# Mutating a minibinder against a lobster CUB domain protein

The target was putative CUB domain-containing protein-like 15 from Homarus americanus.

Target sequence: MKYMLTLLVVTVTVVGAIDNKTAPVDPVILPCGPHTMKLGDVVLVQSPGYPARLTNKSSCQQNIVCQSPSAKLGVACEVFNLEDCDNERLIISYDTTSSTLCGNVKPNGVFPTNAMKLEFITKGVNDSTGYNCSITCLR

Starting binder sequence: MSKPKVEYSSRSDSKEFEIEATITDDGEEYPPSLSGGMEDKEAALRQLRRWVRQLARELERRKQ

Computed backbone of the complex, before any changes:
């Protein structure tokens, strides 16, 4: 098992009589490019080479669409370290809106969209930790 | 037509901070937050204010 880490995929469990008989699975780590999700899916988006530090110029673009048009996309980062906003950033775009994330912070929030684009760019000059974030398709 | 309501709150100690906005729009809450070490608090606050502004504008735009 390549990923023994508990990425703390915090499912907001509305736990009760809901079917818990499905065995837990490792979270899917999304590669670059387009991806489709269903309601309730949780995936990980990571900086290139994570958990290795960002020592090389690189980029990654992910287009995520949850198949339910009324869904929202949650973003929660367990790790987020992009030391210099001029040299590296993660841009989240939907509709005509974009939000730029950088710095040494842990973002957490819900975007009112079922579809978003994530664009990561680094010059690889800061030896930053990078990021490891969950994306959740929420009702 | 009501605009999204925004409230900020923060907690911090000598080492770390957490800043949260709560955006309420038509009974829905969107609580974007940033946390980190105190040395990054000023930059994080600027970043959160931009995030909140953009989110609130999008929510307003959708009511047209």
């Amino acid at each position: 098992m390549k990923y023994m880490l508990t990425l703390l995929v915090v499912t907001v469990t509305v736990v009760g009589a809901i079917d818990n008989k499905t065995a837990p699975v490792d979270p899917v780590i999304l590669p670059c490019g387009p991806h489709t999700m269903k309601l309730g899916d949780v995936v990980l988006v990571q900086s290139p080479g994570y958990p290795a530090r960002l020592t090389n110029k690189s980029s990654c673009q992910q287009n995520i669409v949850c198949q339910s048009p009324s869904a929202k996309l949650g973003v929660a980062c367990e790790v987020f370290n992009l030391e210099d906003c001029d040299n590296e950033r993660l841009i989240i775009s939907y509709d005509t809106t974009s939000s730029t994330l950088c710095g040494n912070v842990k973002p957490n929030g819900v975007f009112p969209t079922n579809a978003m684009k994530l664009e990561f760019i680094t010059k690889g000059v800061n030896d930053s930790t990078g990021y490891n974030c969950s994306i959740t398709c929420l009702r | 037509m009501s605009k999204p309501k925004v409230e900020y709150s923060s907690r911090s100690d000598s080492k770390e901070f957490e800043i949260e906005a709560t955006i309420t729009d038509d009974g829905e809450e969107y609580p974007p937050s940033l946390s980190g070490g105190m040395e990054d608090k000023e930059a994080a606050l600027r970043q959160l204010r931009r995030w909140v502004r953009q989110l609130a504008r999008e929510l307003e735009r959708r009511k047209q």

All structures and effects on binding were computed, so they are plausible estimates rather than measurements.

## The binder's helix

The binder bearing Asp40 to Asn was predicted to stick far worse than the starting design, which remained the incumbent, or best design so far. Asp40 had only grazed target Asn104, and the mutant could not be placed reliably on the target. So faint a contact did not explain the loss.

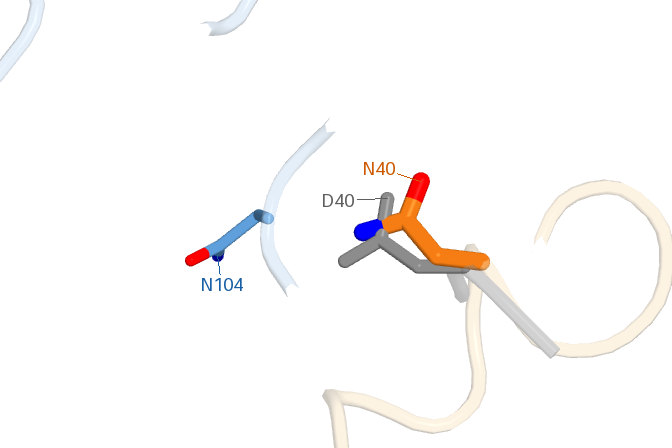
Asp40 to Asn near target Asn104, overlaid on the earlier pose, with the old side chain gray, the new one orange and target residues blue. Only one of the repeated predictions is pictured each time, with dashes for its possible hydrogen bonds; the text goes by what most predictions agree on, which may be fewer bonds.

With Leu55 to Met, predicted binding improved, and this mutant became the incumbent. Leucine had rested against target Pro112, whereas the longer, more flexible methionine also reached Phe111, probably filling this hydrophobic patch better. Binder Glu58 gained a hydrogen bond to target Thr96 and packing against Asp95 and Thr97, while binder Arg62 lost its packing against target Pro112.

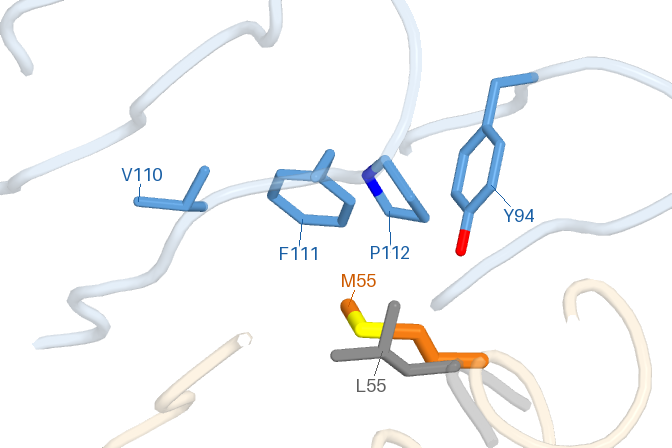
Leu55 to Met beside target Tyr94, Val110, Phe111 and Pro112.

Incorporating Arg62 to Gln sharply reduced computed affinity. Arginine had formed a salt bridge with target Asp95 and a hydrogen bond to the backbone of target Pro112. Glutamine, being shorter and neutral, could not supply that charge pair, which may be why no dependable complex emerged.

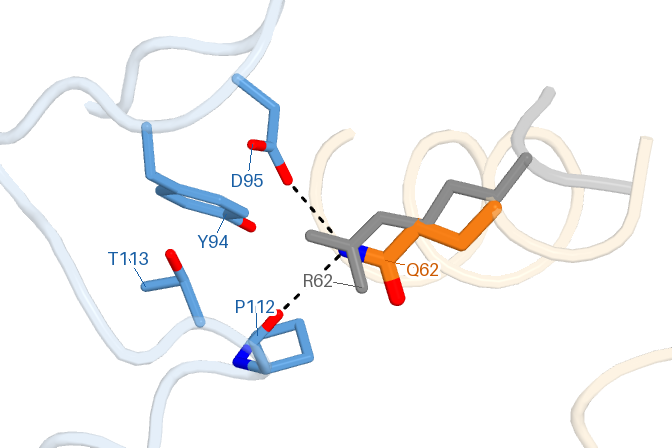
Arg62 to Gln beside target Tyr94, Asp95, Pro112 and Thr113.

## The pairing strand and the middle of the helix

Set against the incumbent, the Ser35 to Ala mutant bound far more weakly in the prediction, with no clear placement. Ser35, in the binder's third strand, had shared a backbone hydrogen bond with target Lys106. Alanine offered the same backbone groups, so that contact alone did not explain why removing the hydroxyl mattered.

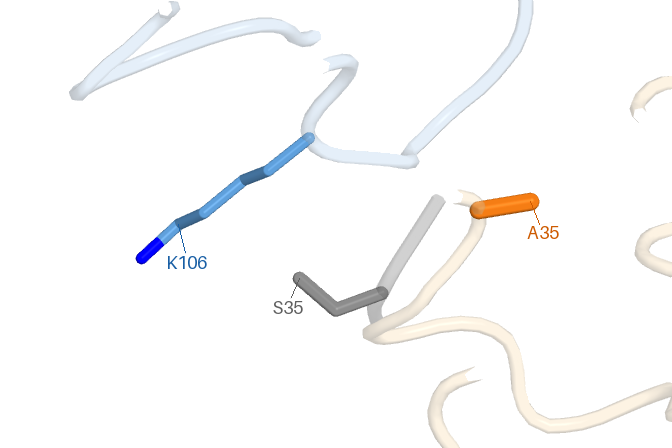
Ser35 to Ala near target Lys106, overlaid on the earlier pose.

The Gln54 to Asn mutant looked like a better binder when modelled, and it became the incumbent. Shortening the amide side chain by one carbon kept a hydrogen bond to the backbone of target Ser98 but gave up one to Ser99. Binder Trp51 now lay against that serine, suggesting that a closer fit outweighed the lost bond.

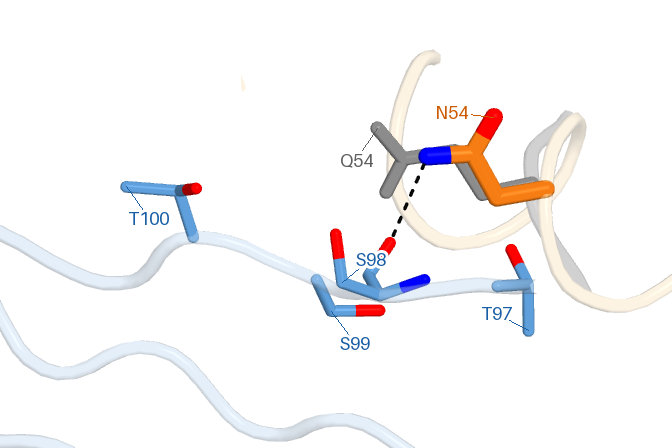
Gln54 to Asn beside target Thr97, Ser98, Ser99 and Thr100.

The Gln47 to Arg mutant was expected to bind much less strongly, and its position on the target was uncertain. Glutamine had leaned on target Leu101 and hydrogen-bonded to the backbone of Cys102. A longer, positively charged side chain presumably fitted this spot poorly.

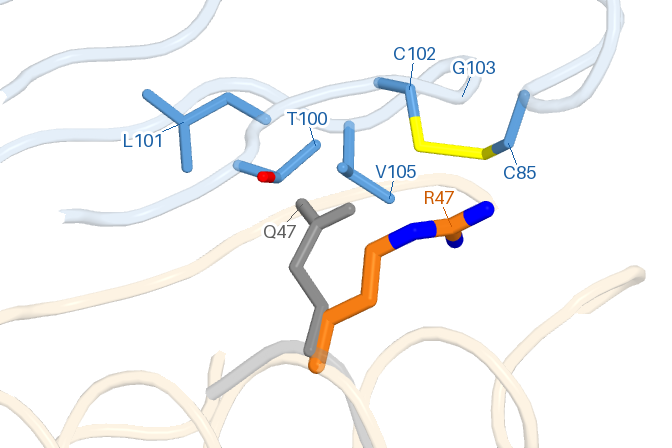
Gln47 to Arg near target Leu101 and Cys102, overlaid on the earlier pose.

## In and around the hydrophobic contacts

The binder carrying Phe17 to Trp was predicted to hold the target far worse than the incumbent. Both aromatic side chains, projecting from the binder's second strand, merely brushed target Val105. The contacts left the drop unexplained, although the larger ring might have disturbed the binder's own packing.

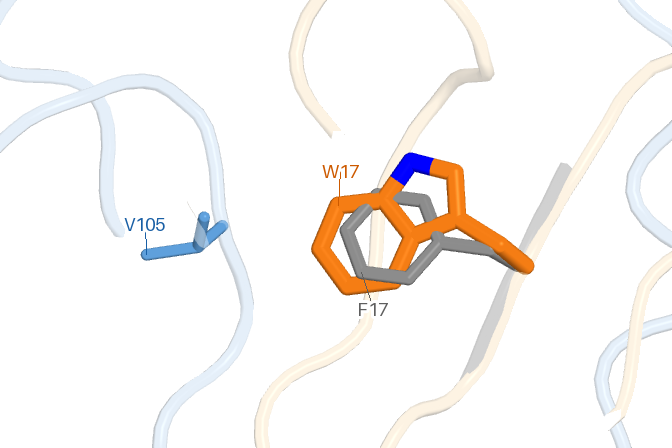
Phe17 to Trp near target Val105, with the old binder overlaid on the new pose.

Modelled binding with Met55 to Ala worsened greatly, leaving no trustworthy complex. Methionine had covered target Phe111 and Pro112, which a lone methyl group probably could not reach. The order of methionine, then leucine, then alanine suggested that this position rewarded hydrophobic reach.

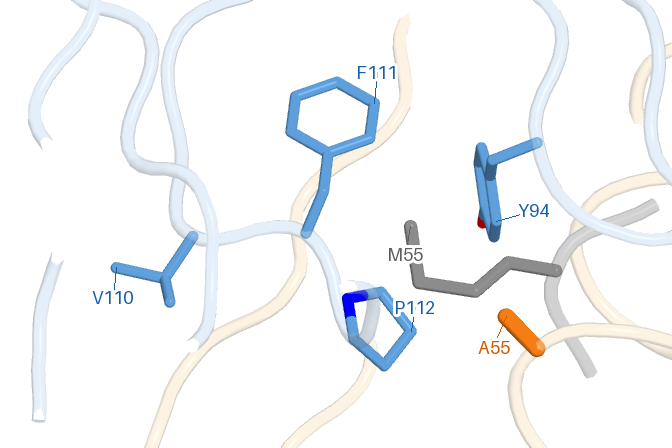
Met55 to Ala beside target Tyr94, Val110, Phe111 and Pro112.

## The third strand and the neighbouring helix

Introducing Pro31 to Asp, Ser33 to Met and Asn54 to Tyr together cut predicted affinity steeply. Binder Pro31 had packed against target Val110, binder Ser33 had paired backbones with target Asn108, and binder Asn54 had bonded to the backbone of target Ser98. The mutant had no reliable docking. Charge beside a valine or added bulk could have been responsible, but no mutation could be singled out.

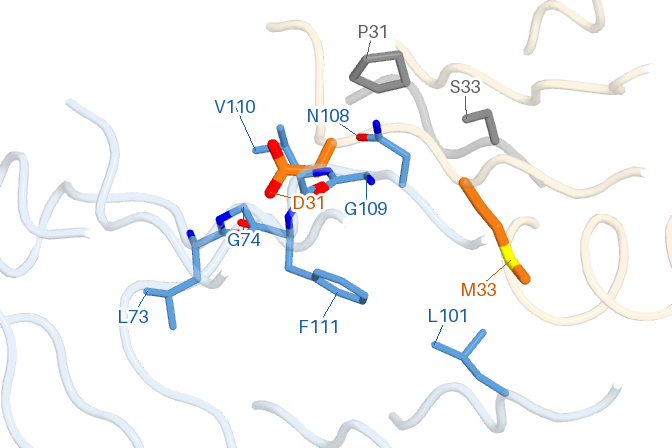
Pro31 to Asp and Ser33 to Met near target Asn108, Gly109, Val110 and Phe111, overlaid on the earlier pose.

Compared with the incumbent, the Ala44 to Trp mutant was computed to bind far more weakly. This helix alanine had scarcely touched target Val105, and tryptophan yielded no convincing complex. A light contact apparently did not mean there was room for a large ring.

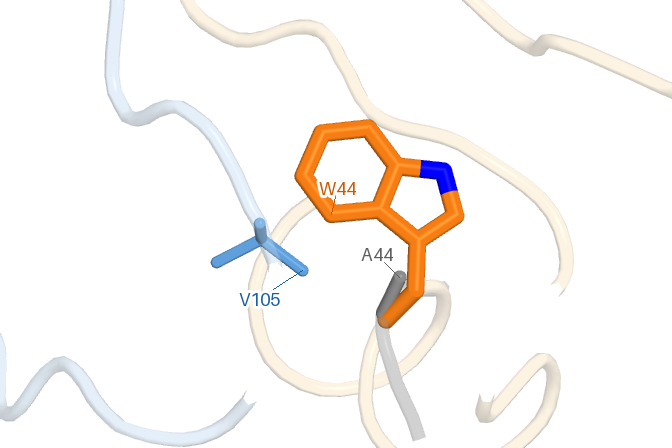
Ala44 to Trp beside target Val105.

The Glu28 to Arg mutant looked like a much worse binder in the prediction, with no settled orientation. Glu28, on the third strand, had made a salt bridge with target Lys72. Reversing its charge probably turned attraction into repulsion.

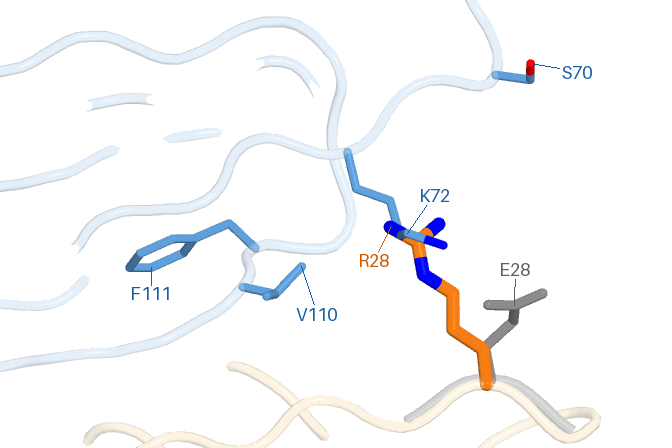
Glu28 to Arg near target Ser70 and Lys72, overlaid on the earlier pose.

The Leu34 to Pro mutant was expected to bind far less strongly and could not be positioned with confidence. Leucine had sat against target Pro107, between binder Ser33 and Ser35, both of which paired with the target's backbone. Proline, with its constrained ring and missing amide hydrogen, likely distorted this stretch of strand.

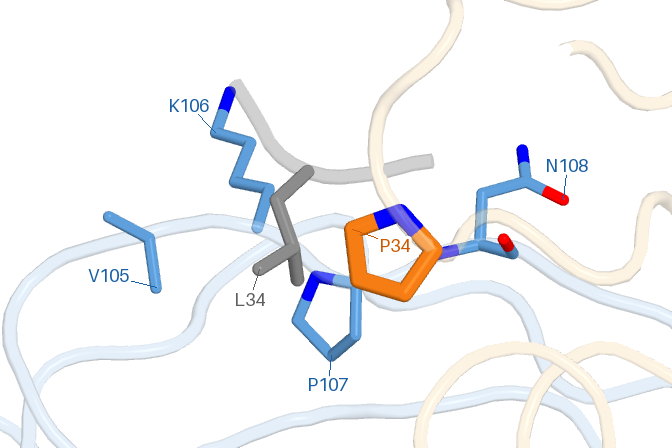
Leu34 to Pro near target Val105, Lys106, Pro107 and Asn108, overlaid on the earlier pose.

The binder bearing Asp26 to Gln, Pro32 to Leu and Asp40 to Asn was predicted to stick far better, and it became the incumbent. Loop position 26 had no persistent target contact before or after. Where Pro32 had only skimmed target Asn108 and Gly109, leucine packed against Gly109, and neighbouring binder Pro31 gained a backbone hydrogen bond with target Val110. Where Asp40 had grazed target Asn104 and Val105, asparagine hydrogen-bonded to the Asn104 backbone.

Removing the proline may have let the strands pair further, but the credit could not be divided. Asp40 to Asn alone had fared very badly in the starting design, so its effect either depended on the surrounding sequence or was outweighed here.

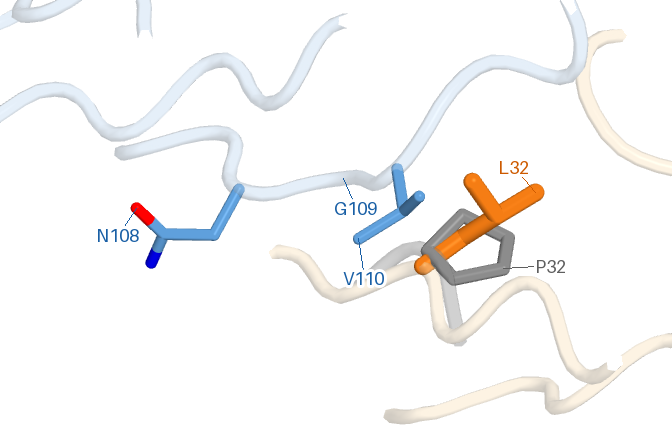
Pro32 to Leu beside target Asn108, Gly109 and Val110.

Predicted binding with Pro31 to Ala worsened. Alanine kept the backbone hydrogen bond with target Val110, but both it and binder Tyr30 lost their packing against that valine. At this strand position, the proline ring seemed to provide useful nonpolar surface.

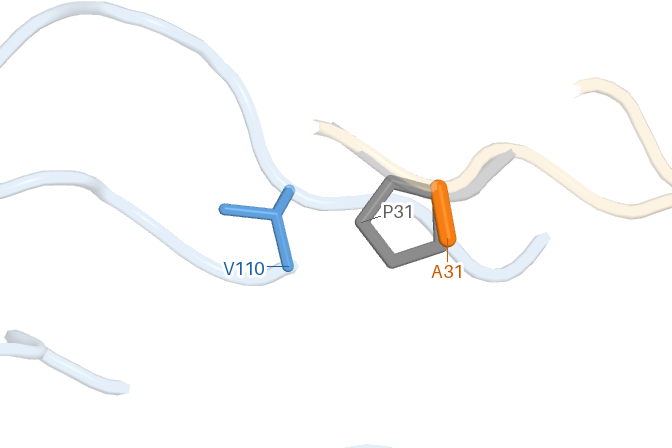
Pro31 to Ala beside target Val110.

Incorporating Glu28 to Arg, Tyr30 to His and Gln47 to Tyr greatly reduced modelled affinity and left the binding mode unresolved. Glu28 had paired with target Lys72, Tyr30 had lain against target Lys72, Val110 and Pro112, and Gln47 had engaged target Leu101 and Cys102. The charge reversal had already been very damaging alone, so little could be learned about the other two mutations.

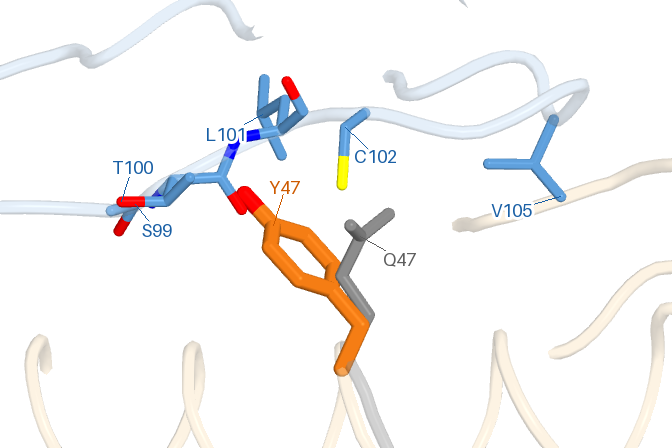
Gln47 to Tyr near target Thr100, Leu101 and Cys102, overlaid on the earlier pose.

The Asn54 to Asp mutant and the incumbent were predicted to bind about equally, so asparagine stayed. Aspartate traded hydrogen bonds with target Thr97 and Ser98 for one with Ser99, against which binder Trp51 no longer packed. Meanwhile, binder Tyr30 reached target Phe111, and binder Glu58 gained packing against target Tyr94 and a hydrogen bond to Thr97. These gains and losses appeared to cancel.

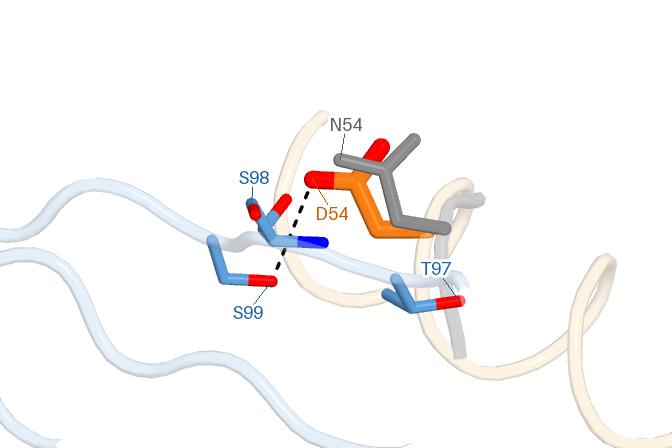
Asn54 to Asp beside target Thr97, Ser98 and Ser99.

## The whole interface

The best design carried Asp26 to Gln, Pro32 to Leu, Asp40 to Asn, Gln54 to Asn and Leu55 to Met. It was predicted to bind far better than the starting design, through a confidently modelled interface.

Final binder sequence: MSKPKVEYSSRSDSKEFEIEATITDQGEEYPLSLSGGMENKEAALRQLRRWVRNMARELERRKQ

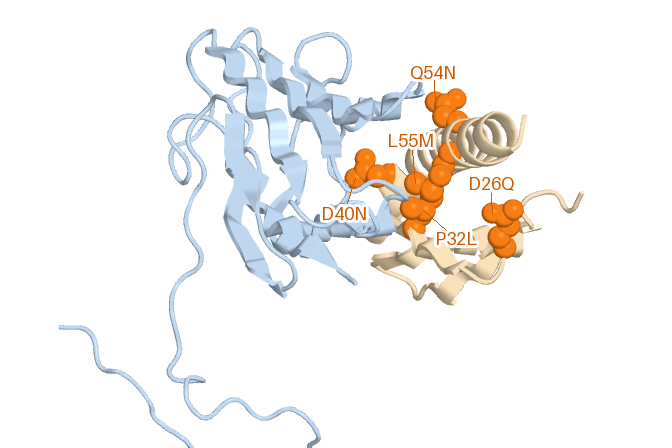
The final complex, with the target pale blue, the binder pale orange and side chains that differ from the start as orange spheres.

The predictions favored a binder strand whose backbone at positions 31, 33 and 35 paired with target Val110, Asn108 and Lys106. Binder Tyr30, Pro31, Leu32 and Leu34 supplied packing, and serine was preferred to alanine at 35.

On the helix, they favored a long hydrophobic side chain at 55 against target Phe111 and Pro112, alongside binder Trp51 and Leu59, which were never varied. Position 54 suited a short polar residue, either Asn or Asp, and 47 suited glutamine. Complementary charges completed the interface, with binder Glu28 facing target Lys72 and binder Arg62 facing target Asp95.

The predictions argued against reversing the charge at 28, neutralizing 62, trimming 31 or 55 to alanine, and placing proline at 34, arginine at 47 or tryptophan at 17 or 44.